Edits to a minibinder against the flavin reductase RutF

The target was the bacterial NADH-FMN oxidoreductase RutF, of the flavin reductase (DIM6/NTAB) family.

Target sequence: MKSFNEVDVKSLNFNVFSLFDDRWLLLTAGQFSNKAFNTMTISWGSMGIMWNRPFAQVVVRPTRFTFQFMNRFDYFTLCAFPEAYRPALSLLGTKSGRDGDKIAEAGLTPFPLPEEKSVAFEEADLIVVCKKIYQDDFHPENFLDPAIEDNYAQNDYHRIYFGEVVRVLKKKNRSFTPFDFAQGRPSTTLREREYGC

Starting minibinder sequence: MSEIFKKFLKEFYDSLENEPVLDAFIIFLSYLMWNPKDFTKEILIEAFEGLIEKAKEEKDYETLKNVEIQRKAQIKEFEEAQQ

This is the structural model for those sequences.
């Protein structure tokens, strides 16, 4: 029983700036078997159309565990969560290697996407599944605004990854229960009046 | 030493011998990330030395650099946890 529906990427309607900078995302790469995957909270990235393909673009510093997984595996996922999970995303954004099972501590349940050999989370309300199609490293001489270098005091420039969006999964509606409308009310007419439709 | 940790060590060293160093590194990082307390300092150092030597043999200089970054960070974390 799946808790998600597959949808068309062009059916999505959100503010991309708020998705990254306010809601944040989990970036995950690797495979479920033997727990050979890694996740990190991200707030930097983009989405759009390039090469006539829908894409998501992310960046990862070489000092993050996730860097190795992003380089080794062909797919990555971006998971967005309801606002109530903001503390969980904050916990997963720390760099401590001593925290043990941060995913379980954050209350998240990983599951496999077998066809894409990737991992997502049951608590997500949106899963964007990406296949890497291009990567590059920043060339510091190309930072036309020299203030950007303030992010790289240790010369740990992010690697750039472009992934083609190959699947989009949205959480199924959980609020629906037919019983609420069958108990002595015309279910369709009452619902329309209640919501002003 | 737990049976799970023994199985991991066999898998890791088999991968060092038979697979690209990046694959062995993923096996190592995956286990370390979830089970950091299974390692002694000596076993941790030995594992990193194996990864470094294999990366050099393959001339995989990107993986070598990344293994060295992680070795420095993980030994520091281990030493701080002992304090």
């Amino acid at each position: 029983m799946k808790s998600f529906n597959e949808v068309d990427v062009k059916s999505l309607n959100f503010n991309v700036f708020s998705l990254f900078d306010d809601r944040w995302l989990l970036l995950t790469a690797g495979q479920f078997s033997n727990k050979a995957f890694n996740t990190m909270t991200i707030s930097w990235g983009s989405m759009g159309i390039m090469w006539n393909r829908p894409f998501a673009q992310v960046v990862v510093r070489p000092t993050r565990f996730t860097f190795q997984f992003m380089n080794r595996f062909d797919y990555f996922t971006l998971c967005a969560f309801p606002e109530a999970y903001r503390p969980a995303l904050s916990l997963l954004g720390t760099k401590s290697g001593r925290d043990g099972d941060k995913i379980a501590e954050a209350g998240l349940t990983p599951f496999p996407l077998p066809e894409e050999k990737s991992v997502a989370f049951e608590e997500a309300d949106l899963i964007v599944v990406c296949k890497k199609i291009y990567q590059d490293d920043f060339h510091p001489e190309n930072f036309l605004d020299p203030a950007i270098e303030d992010n790289y005091a240790q010369n740990d420039y992010h690697r750039i990854y472009f992934g083609e969006v190959v699947r989009v999964l949205k959480k199924k509606n959980r609020s629906f229960t037919p019983f609420d409308f069958a108990q002595g009310r015309p279910s369709t007419t009452l619902r329309e009046r209640e919501y002003g439709c | 030493m737990s049976e799970i940790f023994k199985k991991f060590l066999k898998e890791f060293y088999d991968s060092l011998e038979n697979e690209p160093v990046l694959d062995a590194f993923i096996i190592f990082l995956s286990y370390l990330m979830w089970n950091p307390k299974d390692f002694t300092k000596e076993i941790l150092i030995e594992a990193f030395e194996g990864l470094i030597e294999k990366a050099k043999e393959e001339k995989d200089y990107e993986t070598l650099k990344n293994v060295e970054i992680q070795r420095k960070a993980q030994i520091k974390e281990f030493e701080e946890a002992q304090q």

All structures and effects on binding described here came from computation, and none was measured.

1. The first edit was D23W, in helix 2 of the binder. Relative to the starting design, which served as the parent, predicted affinity for the target was sharply lowered. D23 had formed a salt bridge with target R72, pairing a negative carboxylate with a positive guanidinium group. Tryptophan removed that charge and added a bulky ring system. The variant could not be placed on the target with confidence, so W23 had no reliable contacts to inspect. The lost charge, the added bulk or both could have been responsible, and the edit was dropped.

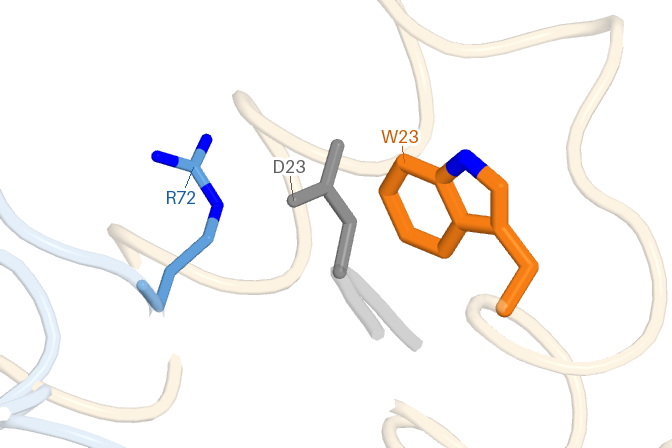
Close-up of D23W with the variant laid onto the parent's pose, showing the old side chain in gray, the new one in orange and target R72 in blue. These views use one predicted model apiece and draw its polar contacts as dashes; the description keeps to bonds found in a majority of the models.

2. Following D23L, the modelled complex showed severely impaired binding compared with the parent. Leucine is much closer to aspartate in size than tryptophan is, but it too had no charge to offer target R72, and the binder's position again became uncertain. Because two side chains of very different bulk fared alike, loss of the salt bridge was the simplest explanation for both steps. The parent kept D23.

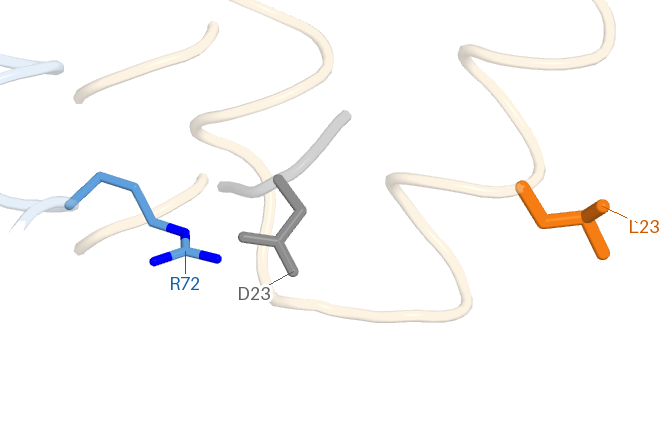
Close-up of D23L and target R72, with the variant laid onto the parent's pose.

3. The F78H variant, edited in helix 4, was predicted to keep roughly the affinity of the parent. F78 had made no consistent contact with the target, and the smaller, more polar histidine only grazed R98 in a target loop. With little to lose and little gained, the position appeared to lie at the margin of the interface. The edit was not carried forward.

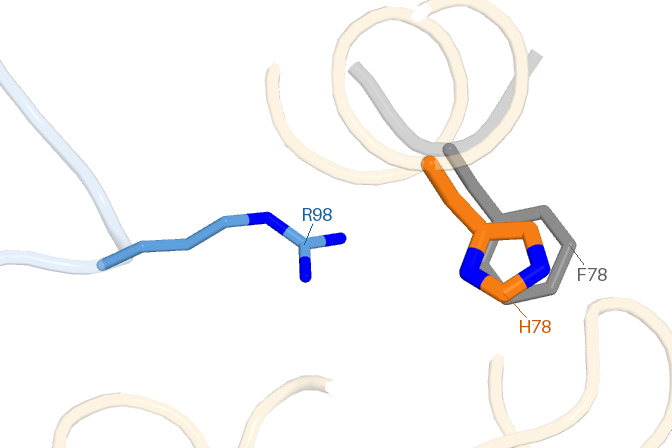
Close-up of F78H with target R98.

4. With W34K in helix 2, recognition of the target was expected to continue largely unaltered. W34 had formed a hydrogen bond to the backbone of target K35 and rested against target K35, F37, D101 and I103. The new lysine retained only the contact with D101. A positive side chain near that aspartate may have offered some compensation, although no salt bridge appeared. Alternatively, the tryptophan may have contributed less than its broad footprint suggested. The parent stayed as it was.

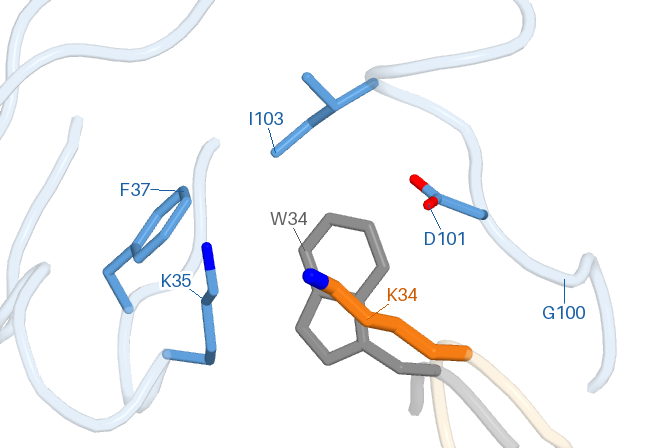
Close-up of W34K with target K35, F37, G100, D101 and I103.

5. In the F25R variant, predicted recognition of the target was far poorer than in the parent. F25, in helix 2, had lain against Q68 in a target helix, whereas the arginine variant had no dependable binding arrangement. A phenyl ring offers a flat, nonpolar surface, while arginine is flexible and carries a charge that is costly to shield from water. The edit may have spoiled the fit against Q68 or disturbed the binder's own packing, and it was discarded.

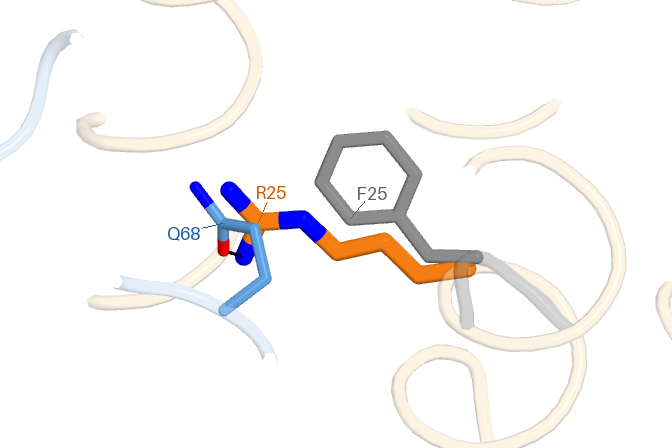
Close-up of F25R with target Q68.

6. The next edit was L29R, one turn further along helix 2. Relative to the parent, computed affinity was greatly lowered. L29 had nestled against F65, Q68 and F69 of the target helix, a largely aromatic patch well suited to a branched hydrocarbon side chain. With arginine there, the complex could no longer be modelled confidently. The likely reason was that a charged group had been put where the target offered it no opposite charge. L29 was retained.

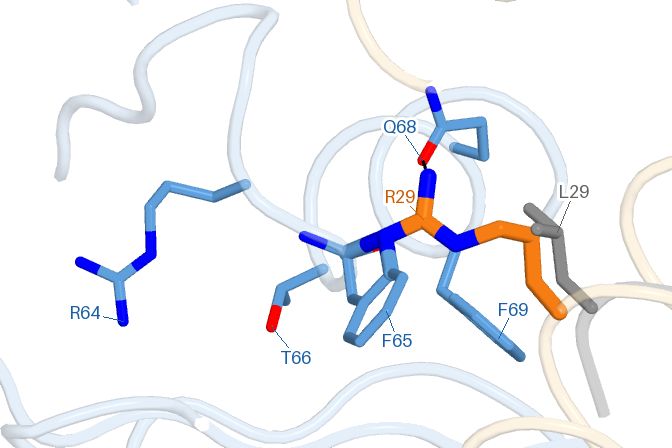
Close-up of L29R with target R64, F65, T66, Q68 and F69.

7. Following M33N, also in helix 2, the complex showed essentially unchanged predicted binding. M33 had touched both N38, in a target strand, and the ring of target F65. The shorter asparagine stayed against F65 but no longer reached N38. The position therefore seemed to tolerate a polar side chain, although this one formed no hydrogen bond with the target. The parent kept its methionine at this step.

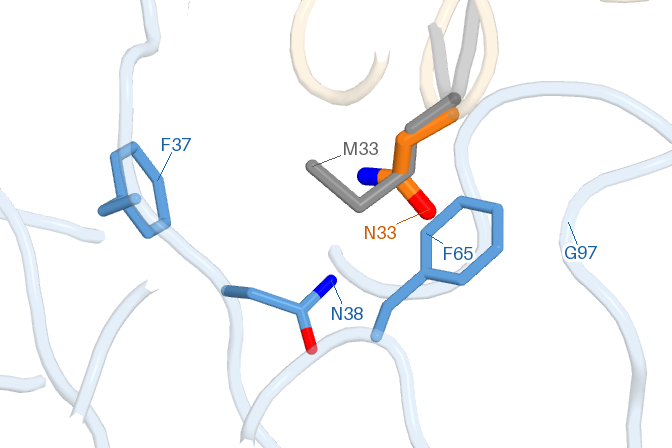
Close-up of M33N with target F37, N38, F65 and G97.

8. The E77H variant was expected to bind about as well as the parent. E77, in helix 4, had both leaned on target R98 and formed a salt bridge with it. Histidine preserved the contact but gave up the charge pairing. The contrast with binder position 23 suggested that salt bridges were not equally valuable, perhaps because target R98 sat in a loop, which can be mobile, while R72 sat in a helix. The edit was not adopted.

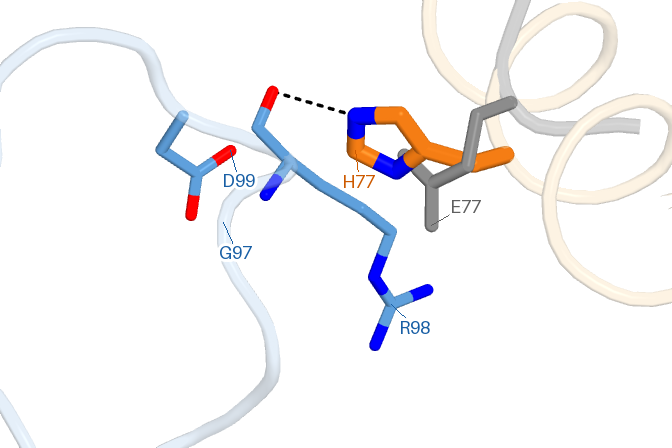
Close-up of E77H with target G97, R98 and D99.

9. With A73I in helix 4, recognition of the target was predicted to improve over the parent. Alanine, with only a methyl group, had made no lasting contact across the interface. Isoleucine reached T63 in a target loop, a residue that binder I69 and Q70 had already engaged in the starting design. The larger nonpolar side chain probably filled unused space beside the threonine and extended an existing patch of contact. The A73I variant became the parent.

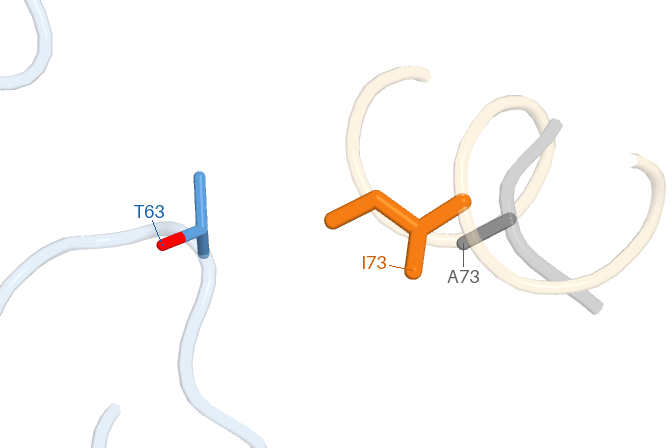
Close-up of A73I with target T63.

10. In the M33Q variant, built on that new parent, modelled recognition of the target was better. Methionine had offered only packing against target N38 and F65. Glutamine kept the F65 contact while forming hydrogen bonds to N38 and to the backbone of target F37. Asparagine, in step 7, had carried the same amide on a side chain one methylene shorter and had made neither bond. The gain therefore seemed to depend on having both a hydrogen-bonding group and the length to deliver it to the target strand. M33Q was carried forward with A73I.

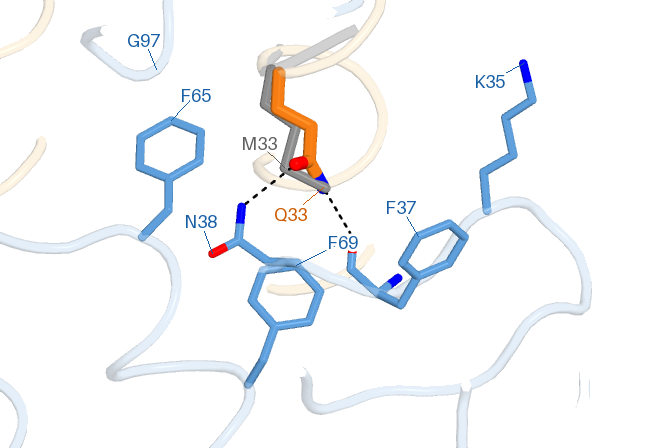
Close-up of M33Q with target K35, F37, N38, F65, F69 and G97.

11. Next came T63N, at the binder's own position 63 in helix 4, which is distinct from target T63. Relative to the parent, predicted affinity was raised. Neither the threonine nor the asparagine made steady contact with the target, and the accompanying change was that binder N66 ceased to rest against target Q68. The contacts did not explain the improvement, though a subtle adjustment of helix 4 was possible. T63N joined A73I and M33Q in the parent.

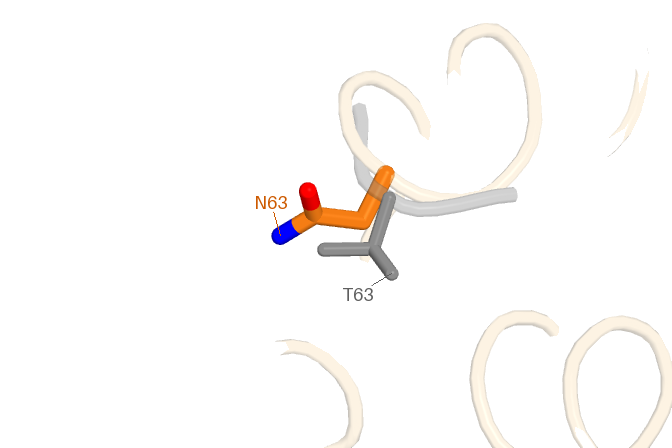
Close-up of the binder edit T63N, with no target residue near enough to be drawn.

12. Following S30Q in helix 2, the complex showed impaired binding in the prediction. In the parent, S30 had sat against A36 in a target loop, and glutamine touched the same residue without adding a hydrogen bond. The contacts alone thus gave no clear reason for the loss. One possibility was that the longer side chain crowded a space that suited serine, or partly buried an amide with no partner. The edit was dropped.

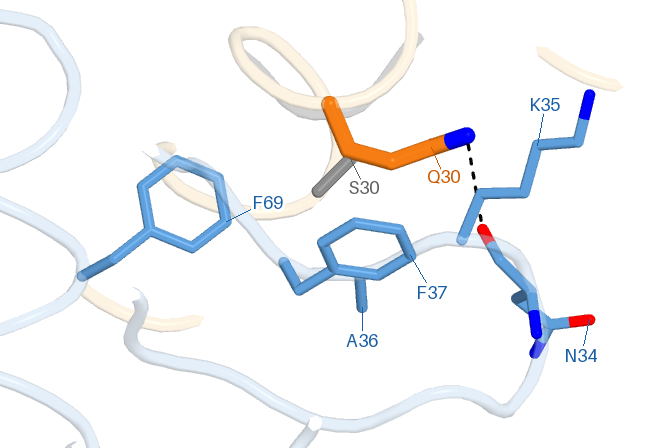
Close-up of S30Q with target N34, K35, A36, F37 and F69.

13. The P36Y variant was predicted to lose much of the parent's affinity. P36, in the binder loop after helix 2, had rested against target R98. Tyrosine found no stable contact with the target, and the binder as a whole took up a different position. Proline restricts the backbone, so replacing it with a large aromatic residue may have reshaped the loop as well as removing the R98 contact. This step could not separate those effects. The parent kept P36.

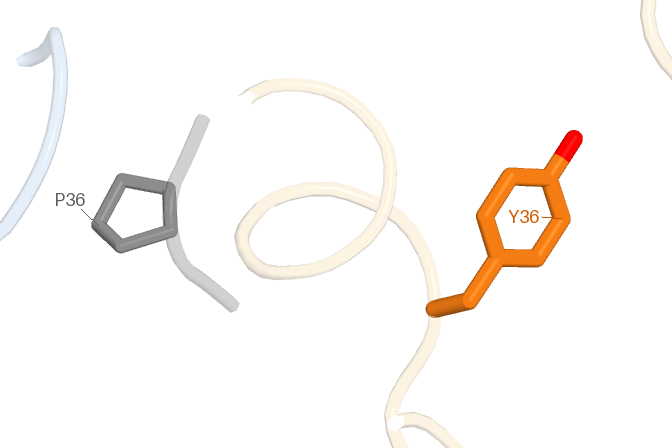
Close-up of P36Y with the parent laid onto the variant's pose and no target residue near enough to be drawn.

14. With A81W near the end of helix 4, computed recognition of the target continued much as in the parent. Alanine had made no regular contact, whereas tryptophan reached target R98. An indole ring can pack favorably against arginine, but here any benefit may have been offset by leaving much of the ring exposed. Unlike the enlargement of alanine in step 9, this one added a contact without a clear return, and it was not kept.

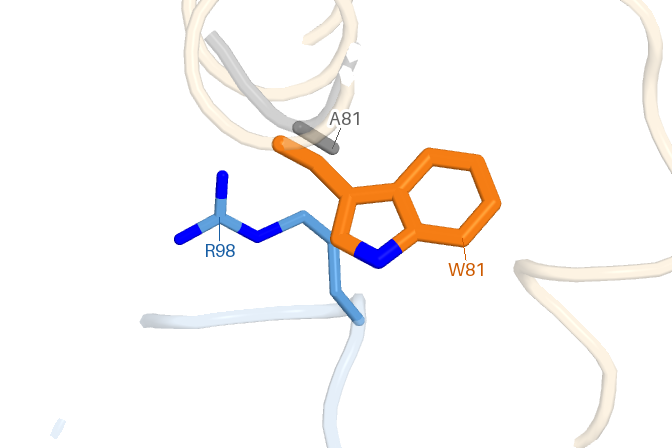
Close-up of A81W with target R98.

15. In the E62D variant, predicted recognition of the target was intact, at about the parent's level. E62, in helix 4, had formed a salt bridge with R159 in a target strand. Aspartate preserved that bridge despite being shorter, although it also lay near the like charge of target D137. The retained pairing probably explained the tolerance, with any repulsion too mild to alter the outcome. The parent kept E62.

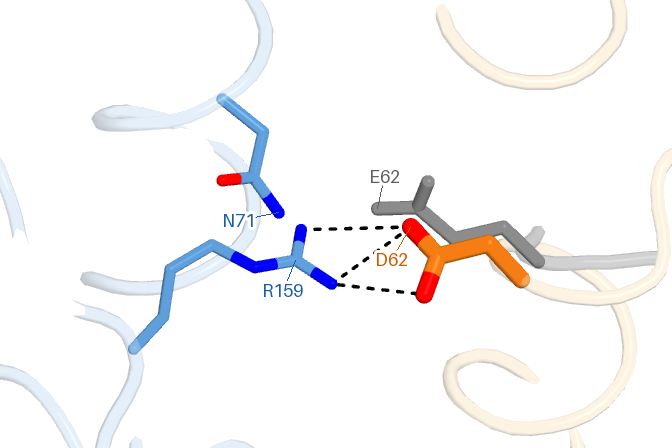
Close-up of E62D with target N71 and R159.

16. The edit W34H returned to helix 2. Relative to the parent, expected affinity was neither appreciably raised nor lowered. Histidine still touched target K35, but it lost the hydrogen bond to that residue's backbone and the contacts with target F37, D101 and I103. Lysine in step 4 had kept a different part of the tryptophan's footprint with a similar outcome, which suggested that none of these contacts was individually essential. The parent was left unchanged.

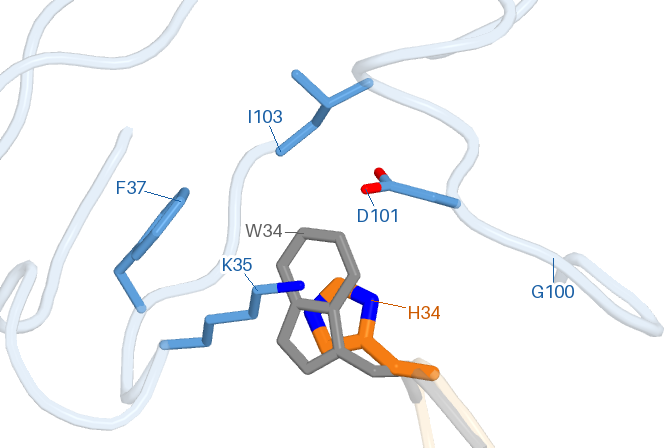
Close-up of W34H with target K35, F37, G100, D101 and I103.

The best design overall was the parent established in step 11, carrying M33Q, T63N and A73I. It was predicted to bind far better than the starting design, and its interface was modelled with confidence.

Final minibinder sequence: MSEIFKKFLKEFYDSLENEPVLDAFIIFLSYLQWNPKDFTKEILIEAFEGLIEKAKEEKDYENLKNVEIQRKIQIKEFEEAQQ

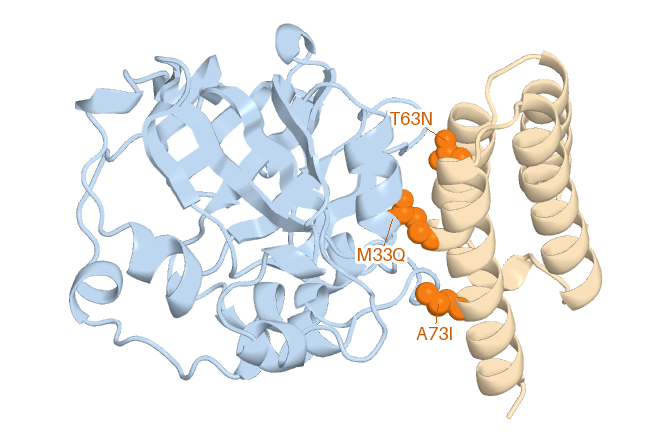
The whole final complex, with the target in pale blue, the binder in pale orange and the side chains changed by M33Q, T63N and A73I as orange spheres.

Taken together, the predictions favored a binder whose helix 2 laid nonpolar side chains along the target surface from F65 to F73. Binder F25 and L29 appeared central, with L22 and I26 adding contacts that no edit tested. Beside them, the predictions favored an acidic residue at binder position 23 to pair with target R72, and glutamine at position 33, long enough to hydrogen-bond with target F37 and N38. A small serine was preferred at binder position 30, and proline at position 36.

On helix 4, the predictions favored a branched nonpolar side chain at position 73 against target T63 and, for unexplained reasons, asparagine at binder position 63. Either acidic residue served at position 62 opposite target R159, while binder positions 34, 77, 78 and 81 tolerated the replacements tried without clear gain. The changes to avoid, as far as predicted binding went, were a hydrophobic residue in place of binder D23, arginine at position 25 or 29, tyrosine in place of the loop proline and, less severely, glutamine at position 30.